# Shaping an antibody against diphthamide biosynthesis protein 3

The surface that this antibody Fv covered on eukaryotic diphthamide biosynthesis protein 3 ran from the target's N-terminal tail, across an acidic stretch and neighbouring strands, to two cysteine-bearing loops. All structures and binding effects described here were predicted by computation, and none was measured in an experiment.

Target sequence: MAVFHDEVEIEDFQYDEDTETYFYPCPCGDNFSITKEDLENGEDVATCPSCSLIIKVIYDKVRGLLKGMGGVS

Starting design: VH: QVQLVQSGAEVKKPGASVKVSCKGSGYDFTQFLLHWVRQAPGQRLEWIGEIWPGVGIPRYNQKFKGRVTLTVDISASTAYMELSSLRSEDTAVYYCARIVAGPGGDDIWGQGTLVTVSS VL: DVVMTQSPLSLPVTPGEPASISCRSSQSLVAESGYTLLNWYLQKPGQSPQLLIYGASNRASGVPDRFSGSGSGTDFTLKISRVEAEDVGVYYCMQNFVGPPTFGQGTKVEIK

Predicted structure:
């Protein structure tokens, strides 16, 4: 059974356009990451490459139809 | 030198608000979560919340949700914690901290800000 | 929330002798990879907490080798092989494996 460090909304990640990857700070000093492709394939786990800690990524998985942003997006 | 420097001690009456500042220097303020932790006299350390300055989105301990607001001013490399509707049990030393539990062990803690709530 | 329980809460020691502090978590703190987000801090009188041990067993930079950490799962131990006068203060364990971060009650170490 996987135990998640936290659950984080995709809107709270920082996106890098060059690598098409979303990042969020890890308590170990590295970053959790998940690619745009992984999200499009329905993945919802971001992993830290240094310590292998995981977080659950919260986004609309049905098709990504929900912009996920509040009324201002 | 890497450091977090907090604003000075505050004395407040019940029902008021307090805003504590925390200025980071010597490191990239946007790369790490910044935590807020308090310690009432003789009590254990208690986590209040965290904020990622790079995005500006805070996360709160449920105990404080609704009374605490965490913000950042990236251009000043400064974070703020505002606690409203103060009560006497909010009397504590408030710390900001960059807590890193991995290789290097590079925690940085502010010097603490005593907030006293008394009538 | 993960509850962290320390024992003893008060630990008078004679200089030069060993000391041992226990910390128990209400749930396992071990990632699938084996990494453990369990820290030990020392708060000396009038000071901010300082990191001693991270990842259950790794000494932070500048921490003397008389400090060591061990344990996994739910049971963790901090040991001081030979206590010195400068080691007085309150020791805390903290977990950040499952949010939110939570601290133990503290163990006050005093020289007698």
């Amino acid at each position: 059974m996987a135990v998640f460090h936290d659950e984080v909304e995709i809107e709270d990640f920082q996106y890098d356009e060059d690598t098409e990857t979303y990042f969020y700070p890890c308590p170990c000093g590295d970053n959790f990451s998940i690619t745009k492709e992984d999200l499009e394939n329905g993945e919802d786990v971001a992993t830290c490459p240094s310590c292998s800690l995981i977080i659950k990524v919260i986004y609309d998985k049905v098709r990504g139809l929900l912009k996920g942003m509040g009324g201002v997006s | 030198q890497v450091q977090l420097v907090q604003s000075g001690a505050e004395v407040k009456k019940p029902g008021a608000s307090v805003k504590v500042s925390c200025k980071g220097s010597g490191y990239d303020f946007t790369q790490f979560l910044l935590h807020w932790v308090r310690q009432a006299p003789g009590q254990r350390l208690e986590w209040i919340g965290e904020i990622w300055p790079g995005v500006g989105i805070p996360r709160y301990n449920q105990k404080f949700k609704g009374r605490v607001t965490l913000t950042v001013d990236i251009s000043a490399s400064t974070a703020y914690m505002e606690l409203s509707s103060l009560r006497s049990e909010d009397t504590a030393v408030y710390y900001c901290a960059r807590i890193v539990a991995g290789p290097g062990g590079d925690d940085i803690w502010g010097q603490g800000t005593l907030v006293t709530v008394s009538s | 929330d993960v509850v962290m329980t320390q024992s003893p809460l008060s630990l008078p020691v004679t200089p030069g002798e060993p000391a041992s502090i226990s910390c128990r978590s209400s749930q396992s703190l071990v990632a699938e990879s084996g990494y453990t987000l369990l820290n030990w801090y020392l708060q000396k009188p009038g000071q901010s907490p300082q990191l001693l041990i991270y990842g259950a067993s790794n000494r932070a930079s500048g921490v003397p080798d008389r400090f060591s950490g061990s344990g996994s799962g739910t049971d963790f131990t901090l040991k001081i092989s030979r206590v010195e006068a400068e080691d007085v203060g309150v020791y805390y364990c903290m977990q950040n494996f499952v949010g939110p971060p939570t601290f133990g009650q503290g163990t006050k170490v005093e020289i007698k």

HC and LC mark residues of the antibody's heavy and light chains, and residues without a chain label belong to the target. Numbering is sequential along each chain and follows no antibody scheme.

In the starting model, CDR-L3 lay along V3 and H5 of the tail, while CDR-H2 covered D12, F13, Q14, Y24 and P25. CDR-H3 and CDR-L1 met the loops around P27 and C51. Each candidate was made from the current lead, the best design up to that point, and compared with it.

## 1. LC L37P

LC L37, in CDR-L1, rested against P27 and L53. With proline in its place, the candidate came out behind in the prediction, and the starting design remained the current lead.

No reliable bound arrangement emerged. Proline has less reach than leucine and restricts the backbone, so it may have both uncovered this hydrophobic patch and distorted the loop.

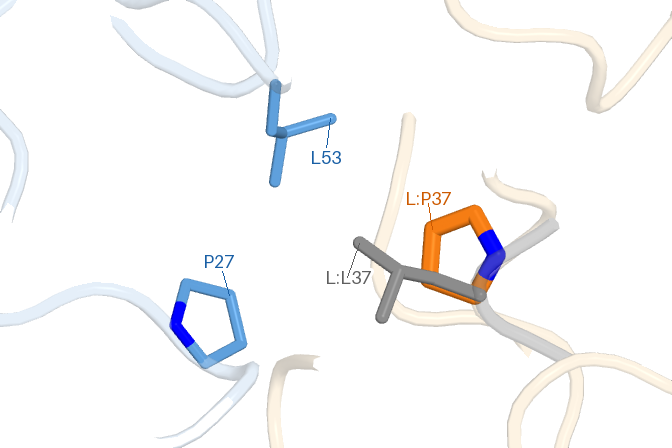
LC L37P laid onto the earlier design's pose, with the old side chain in gray, the new one in orange and target residues P27 and L53 in blue. Only one of the repeated predictions is pictured each time, with dashes for its possible hydrogen bonds; a bond that most other predictions lack is treated as absent in the text.

## 2. LC Y35F

This change removed the hydroxyl from LC Y35, a CDR-L1 residue lying against C51. The calculation rated the candidate about level with the current lead, so tyrosine stayed.

Phenylalanine made the same contact with C51, suggesting that the hydroxyl contributed little.

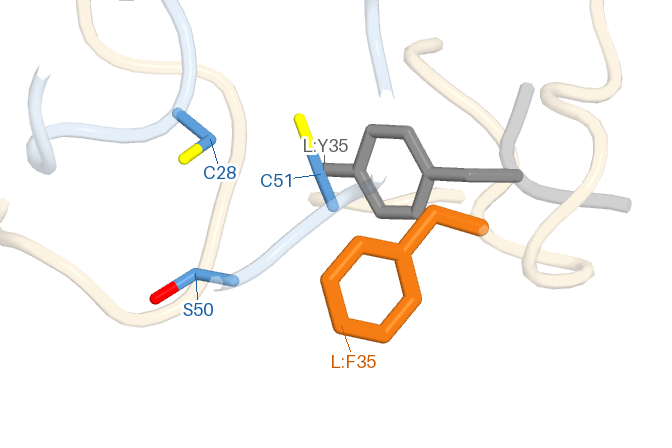
LC Y35F beside target residues C28, S50 and C51.

## 3. HC V100A

In CDR-H3, HC V100 only grazed P27, C28 and G29. Shortening it to alanine was favored by the calculation, and this candidate became the current lead.

Alanine touched those residues just as lightly, but contacts shifted elsewhere. HC P103 settled against C28 and S50, and HC L33 against Y24, while HC A101 lost its backbone hydrogen bond to P27. The smaller side chain probably let CDR-H3 sit differently, so that other residues fitted better.

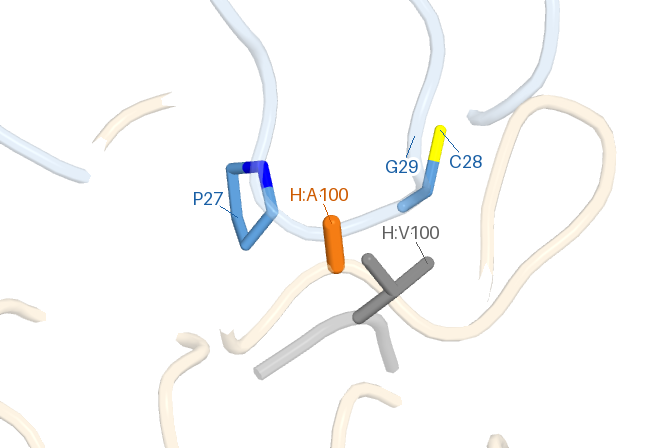
HC V100A with target residues P27, C28 and G29.

## 4. HC I57K

HC I57, in CDR-H2, placed a hydrocarbon side chain against the acidic D12. The lysine variant was expected to be a stronger binder and took over as the current lead.

HC K57 still lay against D12 and formed salt bridges with both E9 and D12. Lysine likely suited the site because its long aliphatic stem preserved the packing while its positive tip complemented the target's negative charge.

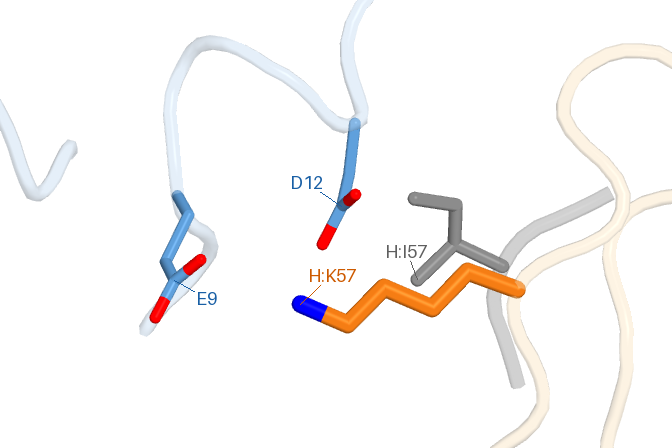
HC I57K with target residues E9 and D12.

## 5. HC W52S

In the current lead, HC W52 of CDR-H2 spread across D12, F13, Q14, Y24 and P25. Replacing it with serine was disfavored by the calculation, and tryptophan was retained.

Serine kept only a faint contact with D12. A new hydrogen bond from the HC T30 backbone to Q14 apparently could not make up for the broad surface that the indole ring had covered.

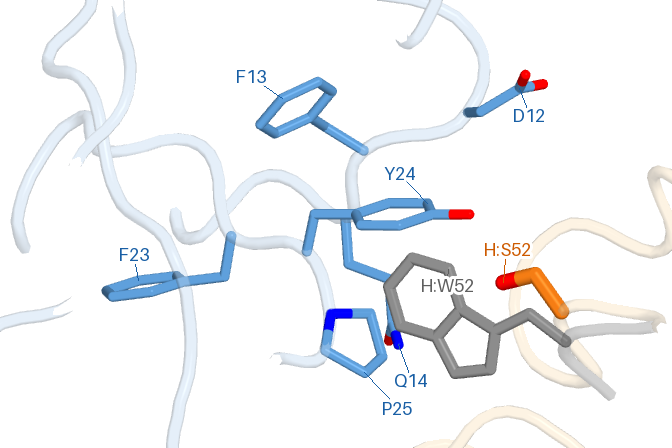
HC W52S with target residues D12, F13, Q14, F23, Y24 and P25.

## 6. HC P103L

Leucine replaced HC P103, the CDR-H3 residue nestled against C28 and S50. The candidate fell far behind in the prediction and was set aside.

Its placement on the target was too uncertain for new contacts to be read. Both side chains are nonpolar, so the loss probably reflected proline's compact shape or its ability to hold the loop in a particular turn.

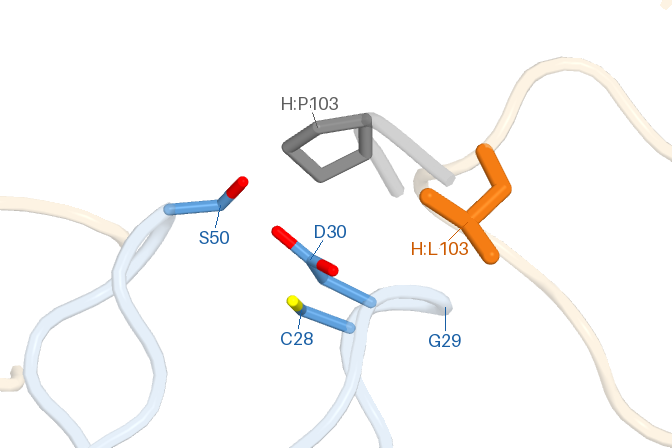
HC P103L near target residues C28, G29, D30 and S50.

## 7. HC A100P

In the model of the current lead, HC A100 shared a backbone-to-backbone hydrogen bond with G29. With proline at this CDR-H3 position, the antibody was expected to be a much weaker binder, so alanine stayed.

The complex could not be modelled with confidence. Proline lacks an amide hydrogen and permits few backbone angles, either of which could have disrupted main-chain pairing with the target.

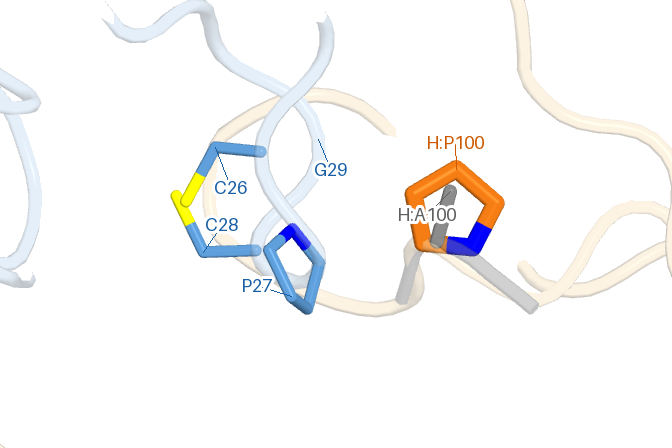
HC A100P with target residues C26, P27, C28 and G29.

## 8. HC G102I

HC G102, also in CDR-H3, merely brushed C28. The calculation strongly disfavored isoleucine there, and the current lead was unchanged.

No dependable binding geometry was obtained. Glycine can adopt conformations that a β-branched residue cannot, and it needs almost no room. It may therefore have mattered to the loop's shape despite making so little contact.

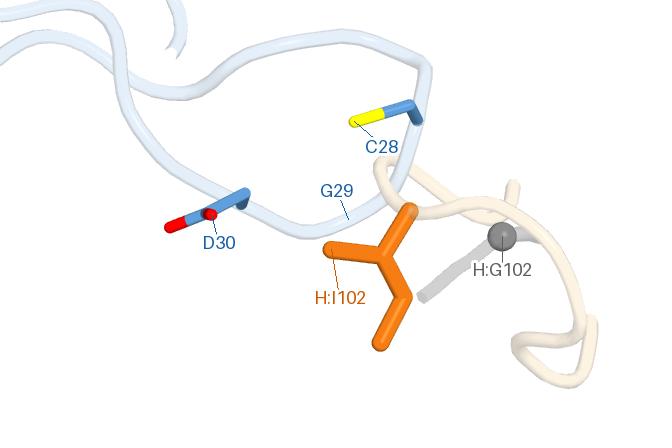
HC G102I laid onto the earlier design's pose, with target residues C28, G29 and D30.

## 9. LC Y35W

LC Y35, which now leaned on both C28 and C51, was exchanged for the larger tryptophan. The prediction showed essentially no difference, and the change was not carried forward.

Tryptophan lay against C51 alone. Since phenylalanine had also been neutral, this position seemed to accept different aromatic rings without rewarding extra size.

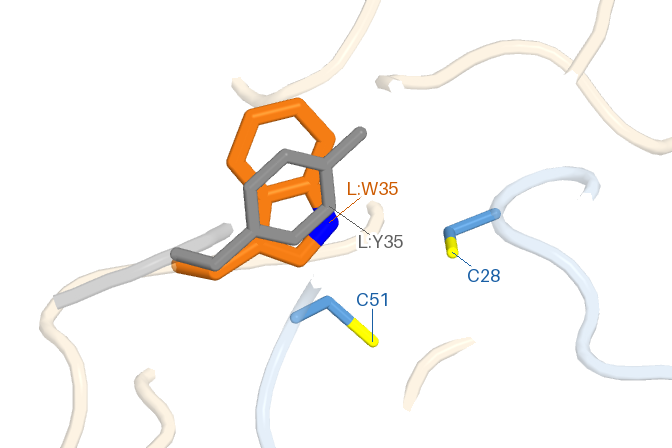
LC Y35W beside target residues C28 and C51.

## 10. HC A101L

This change enlarged HC A101, a CDR-H3 residue in only slight contact with P27 and C28. The leucine variant came out far behind in the prediction and was dropped.

It had no well-defined position on the target. Light contact need not mean that there is a cavity to fill, and leucine may have crowded either the target loop or CDR-H3 itself.

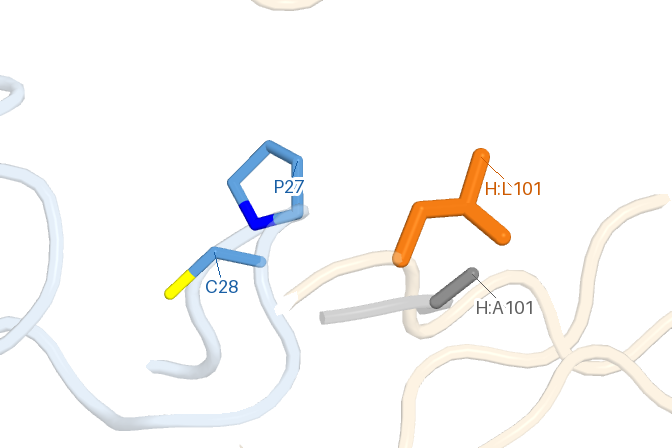
HC A101L with target residues P27 and C28.

## 11. HC A100N

Asparagine was substituted for HC A100, whose main chain was hydrogen-bonded to that of G29. A much weaker binder was expected, and the current lead kept its alanine.

The model gave no trustworthy contacts. Asparagine is larger and more polar than alanine, and it may have lacked both space and hydrogen-bonding partners so close to the target backbone.

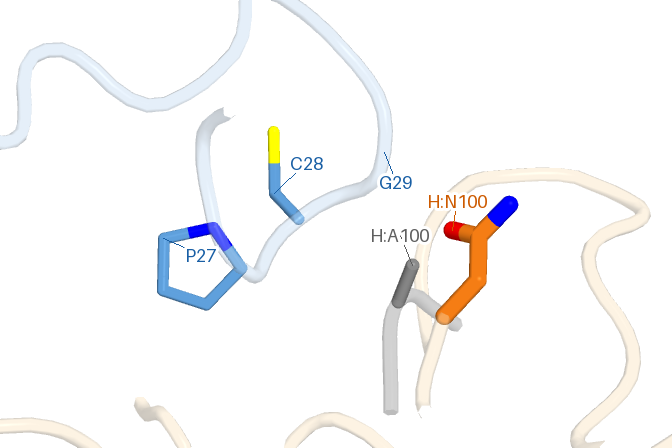
HC A100N near target residues P27, C28 and G29.

## 12. LC V98T

LC V98, in CDR-L3, skimmed V3, F4 and H5 of the tail. Threonine, similar in shape but carrying a hydroxyl, left the prediction about where it had been, so valine remained.

LC T98 pressed against V3 and formed a hydrogen bond to the F4 backbone. These added contacts brought no clear benefit, perhaps because the new bond only replaced bonds to water.

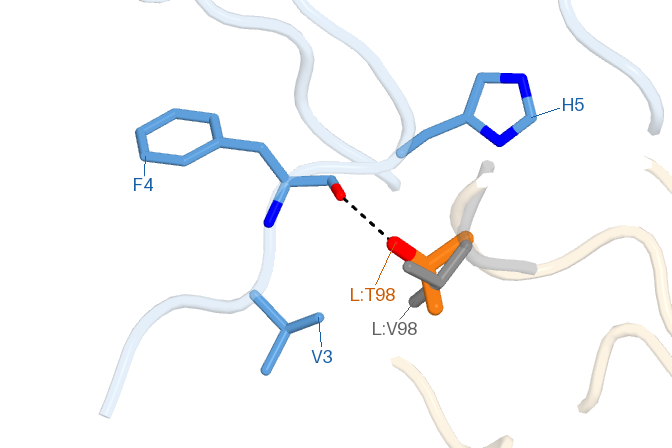
LC V98T with target residues V3, F4 and H5.

## 13. LC L37Y

Tyrosine took the place of LC L37, which in the current lead sat against P27, C28 and L53. This candidate was heavily disfavored by the calculation and went no further.

No convincing complex was predicted. The long, rigid ring was probably too bulky for the site. Together with the proline result, this suggested that the patch was selective about side-chain size and shape.

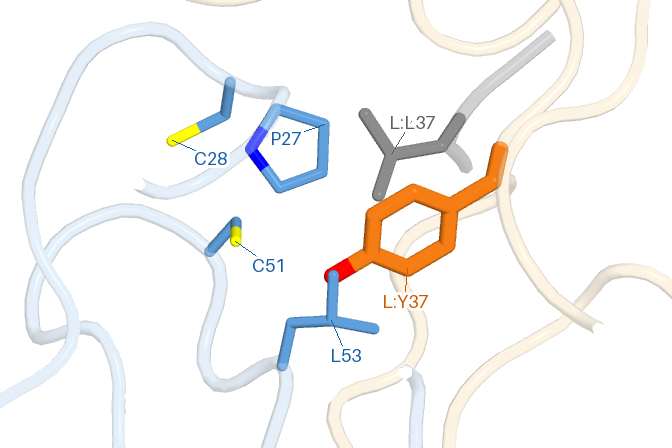
LC L37Y laid onto the earlier design's pose, with target residues P27, C28, C51 and L53.

## 14. HC V55N

HC V55, in CDR-H2, made a packing contact with D12. The asparagine variant came out ahead in the prediction and became the current lead.

HC N55 formed a hydrogen bond to the D12 backbone, while HC L33 lost its contact with Y24. An amide probably suited this polar spot better than valine, whose side chain cannot form hydrogen bonds.

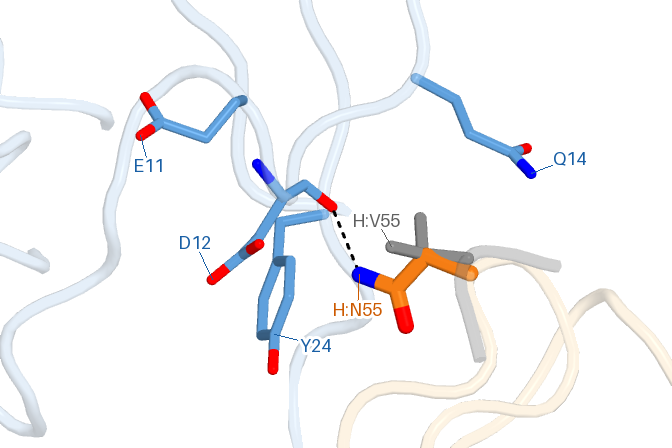
HC V55N with target residues E11, D12, Q14 and Y24.

## 15. LC L37I

LC L37, still in contact with P27, C28 and L53, was changed to its isomer isoleucine. The calculation favored this candidate, making it the current lead.

Isoleucine touched the same residues, so the contacts alone did not explain the gain. Branching nearer the backbone may have improved the fit while preserving the hydrophobic volume that proline and tyrosine had altered.

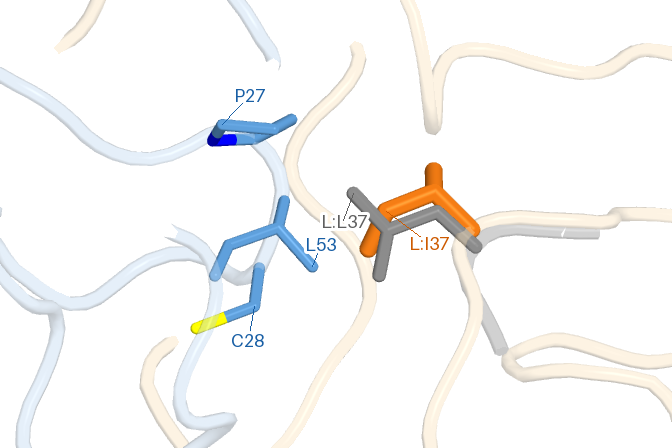
LC L37I with target residues P27, C28 and L53.

## 16. HC A100D

This change put aspartate in place of HC A100, the backbone partner of G29. The candidate was expected to be a far weaker binder and was not kept.

Its binding mode was unresolved. As with asparagine, crowding was a plausible cause, and burying a negative charge beside an acidic target could have added a further cost.

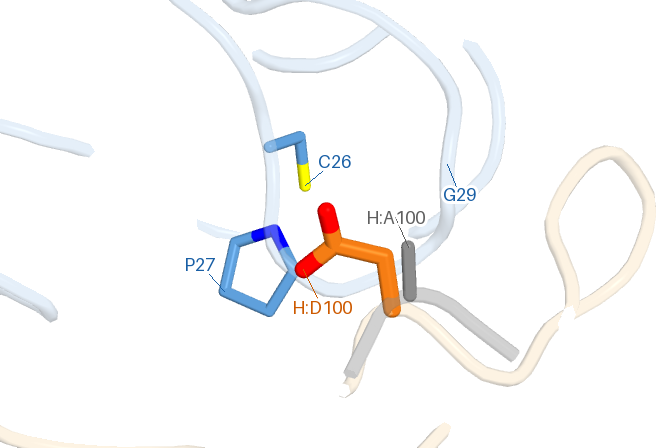
HC A100D near target residues C26, P27 and G29.

## 17. HC A100P

Proline again replaced HC A100, still paired with G29, this time in a design carrying HC V55N + LC L37I. The candidate came out far behind in the prediction, and the current lead stood.

Here a bound arrangement was obtained, in which proline only grazed P27, C28 and G29 and the hydrogen bond was absent. This supported the inference that proline interfered with close backbone pairing.

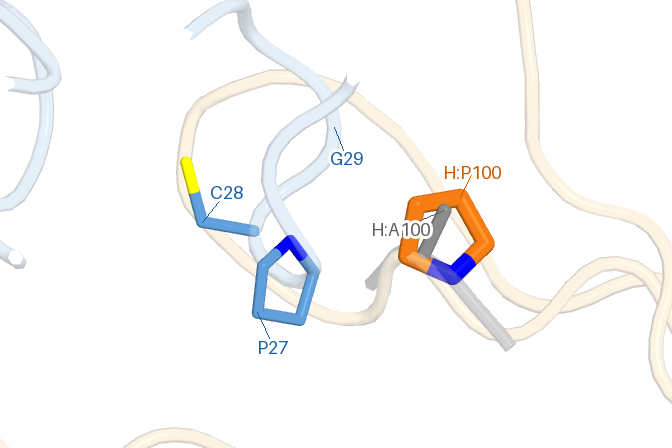
HC A100P with target residues P27, C28 and G29.

## The best design and what the target wanted

The best design overall was candidate 15, combining HC V100A + HC I57K + HC V55N + LC L37I. It came out far ahead of the starting design in the prediction, and its interface was modelled with confidence.

Final design: VH: QVQLVQSGAEVKKPGASVKVSCKGSGYDFTQFLLHWVRQAPGQRLEWIGEIWPGNGKPRYNQKFKGRVTLTVDISASTAYMELSSLRSEDTAVYYCARIAAGPGGDDIWGQGTLVTVSS VL: DVVMTQSPLSLPVTPGEPASISCRSSQSLVAESGYTILNWYLQKPGQSPQLLIYGASNRASGVPDRFSGSGSGTDFTLKISRVEAEDVGVYYCMQNFVGPPTFGQGTKVEIK

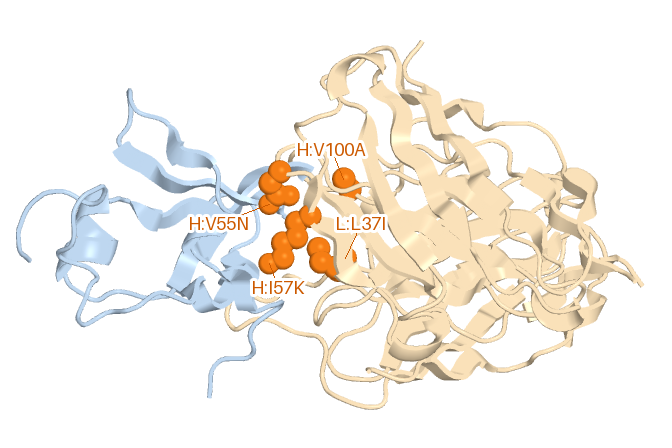
The whole final complex, with the target in pale blue, the binder in pale orange and the side chains that differ from the start as orange spheres.

In CDR-H2, the predictions favored a large aromatic residue with polar neighbours. HC W52 covered F13, Q14, Y24 and P25, and serine was a poor substitute. HC N55 offered an amide to the D12 backbone, and HC K57 a positive charge to its side chain, although the salt bridge to E9 was absent from the final model.

Against the loop from P27 to G29, they favored a compact CDR-H3, with HC A100, HC A101, HC G102 and HC P103. Main-chain hydrogen bonds joined HC A100 to G29 and HC G104 to C28, while HC P103 rested on C28 and S50.

In the light chain, they favored a medium-sized aliphatic residue, LC I37, against P27, C28 and L53, and accepted any of the aromatics tried at LC position 35. CDR-L3 held H5 through the backbones of LC N96, LC F97 and LC G99, with the LC F97 ring on V3 and L53, though these positions were never varied.

The predictions argued against bulkier side chains at HC positions 100 to 103, against proline, asparagine or aspartate at HC position 100, and against proline or tyrosine at LC position 37.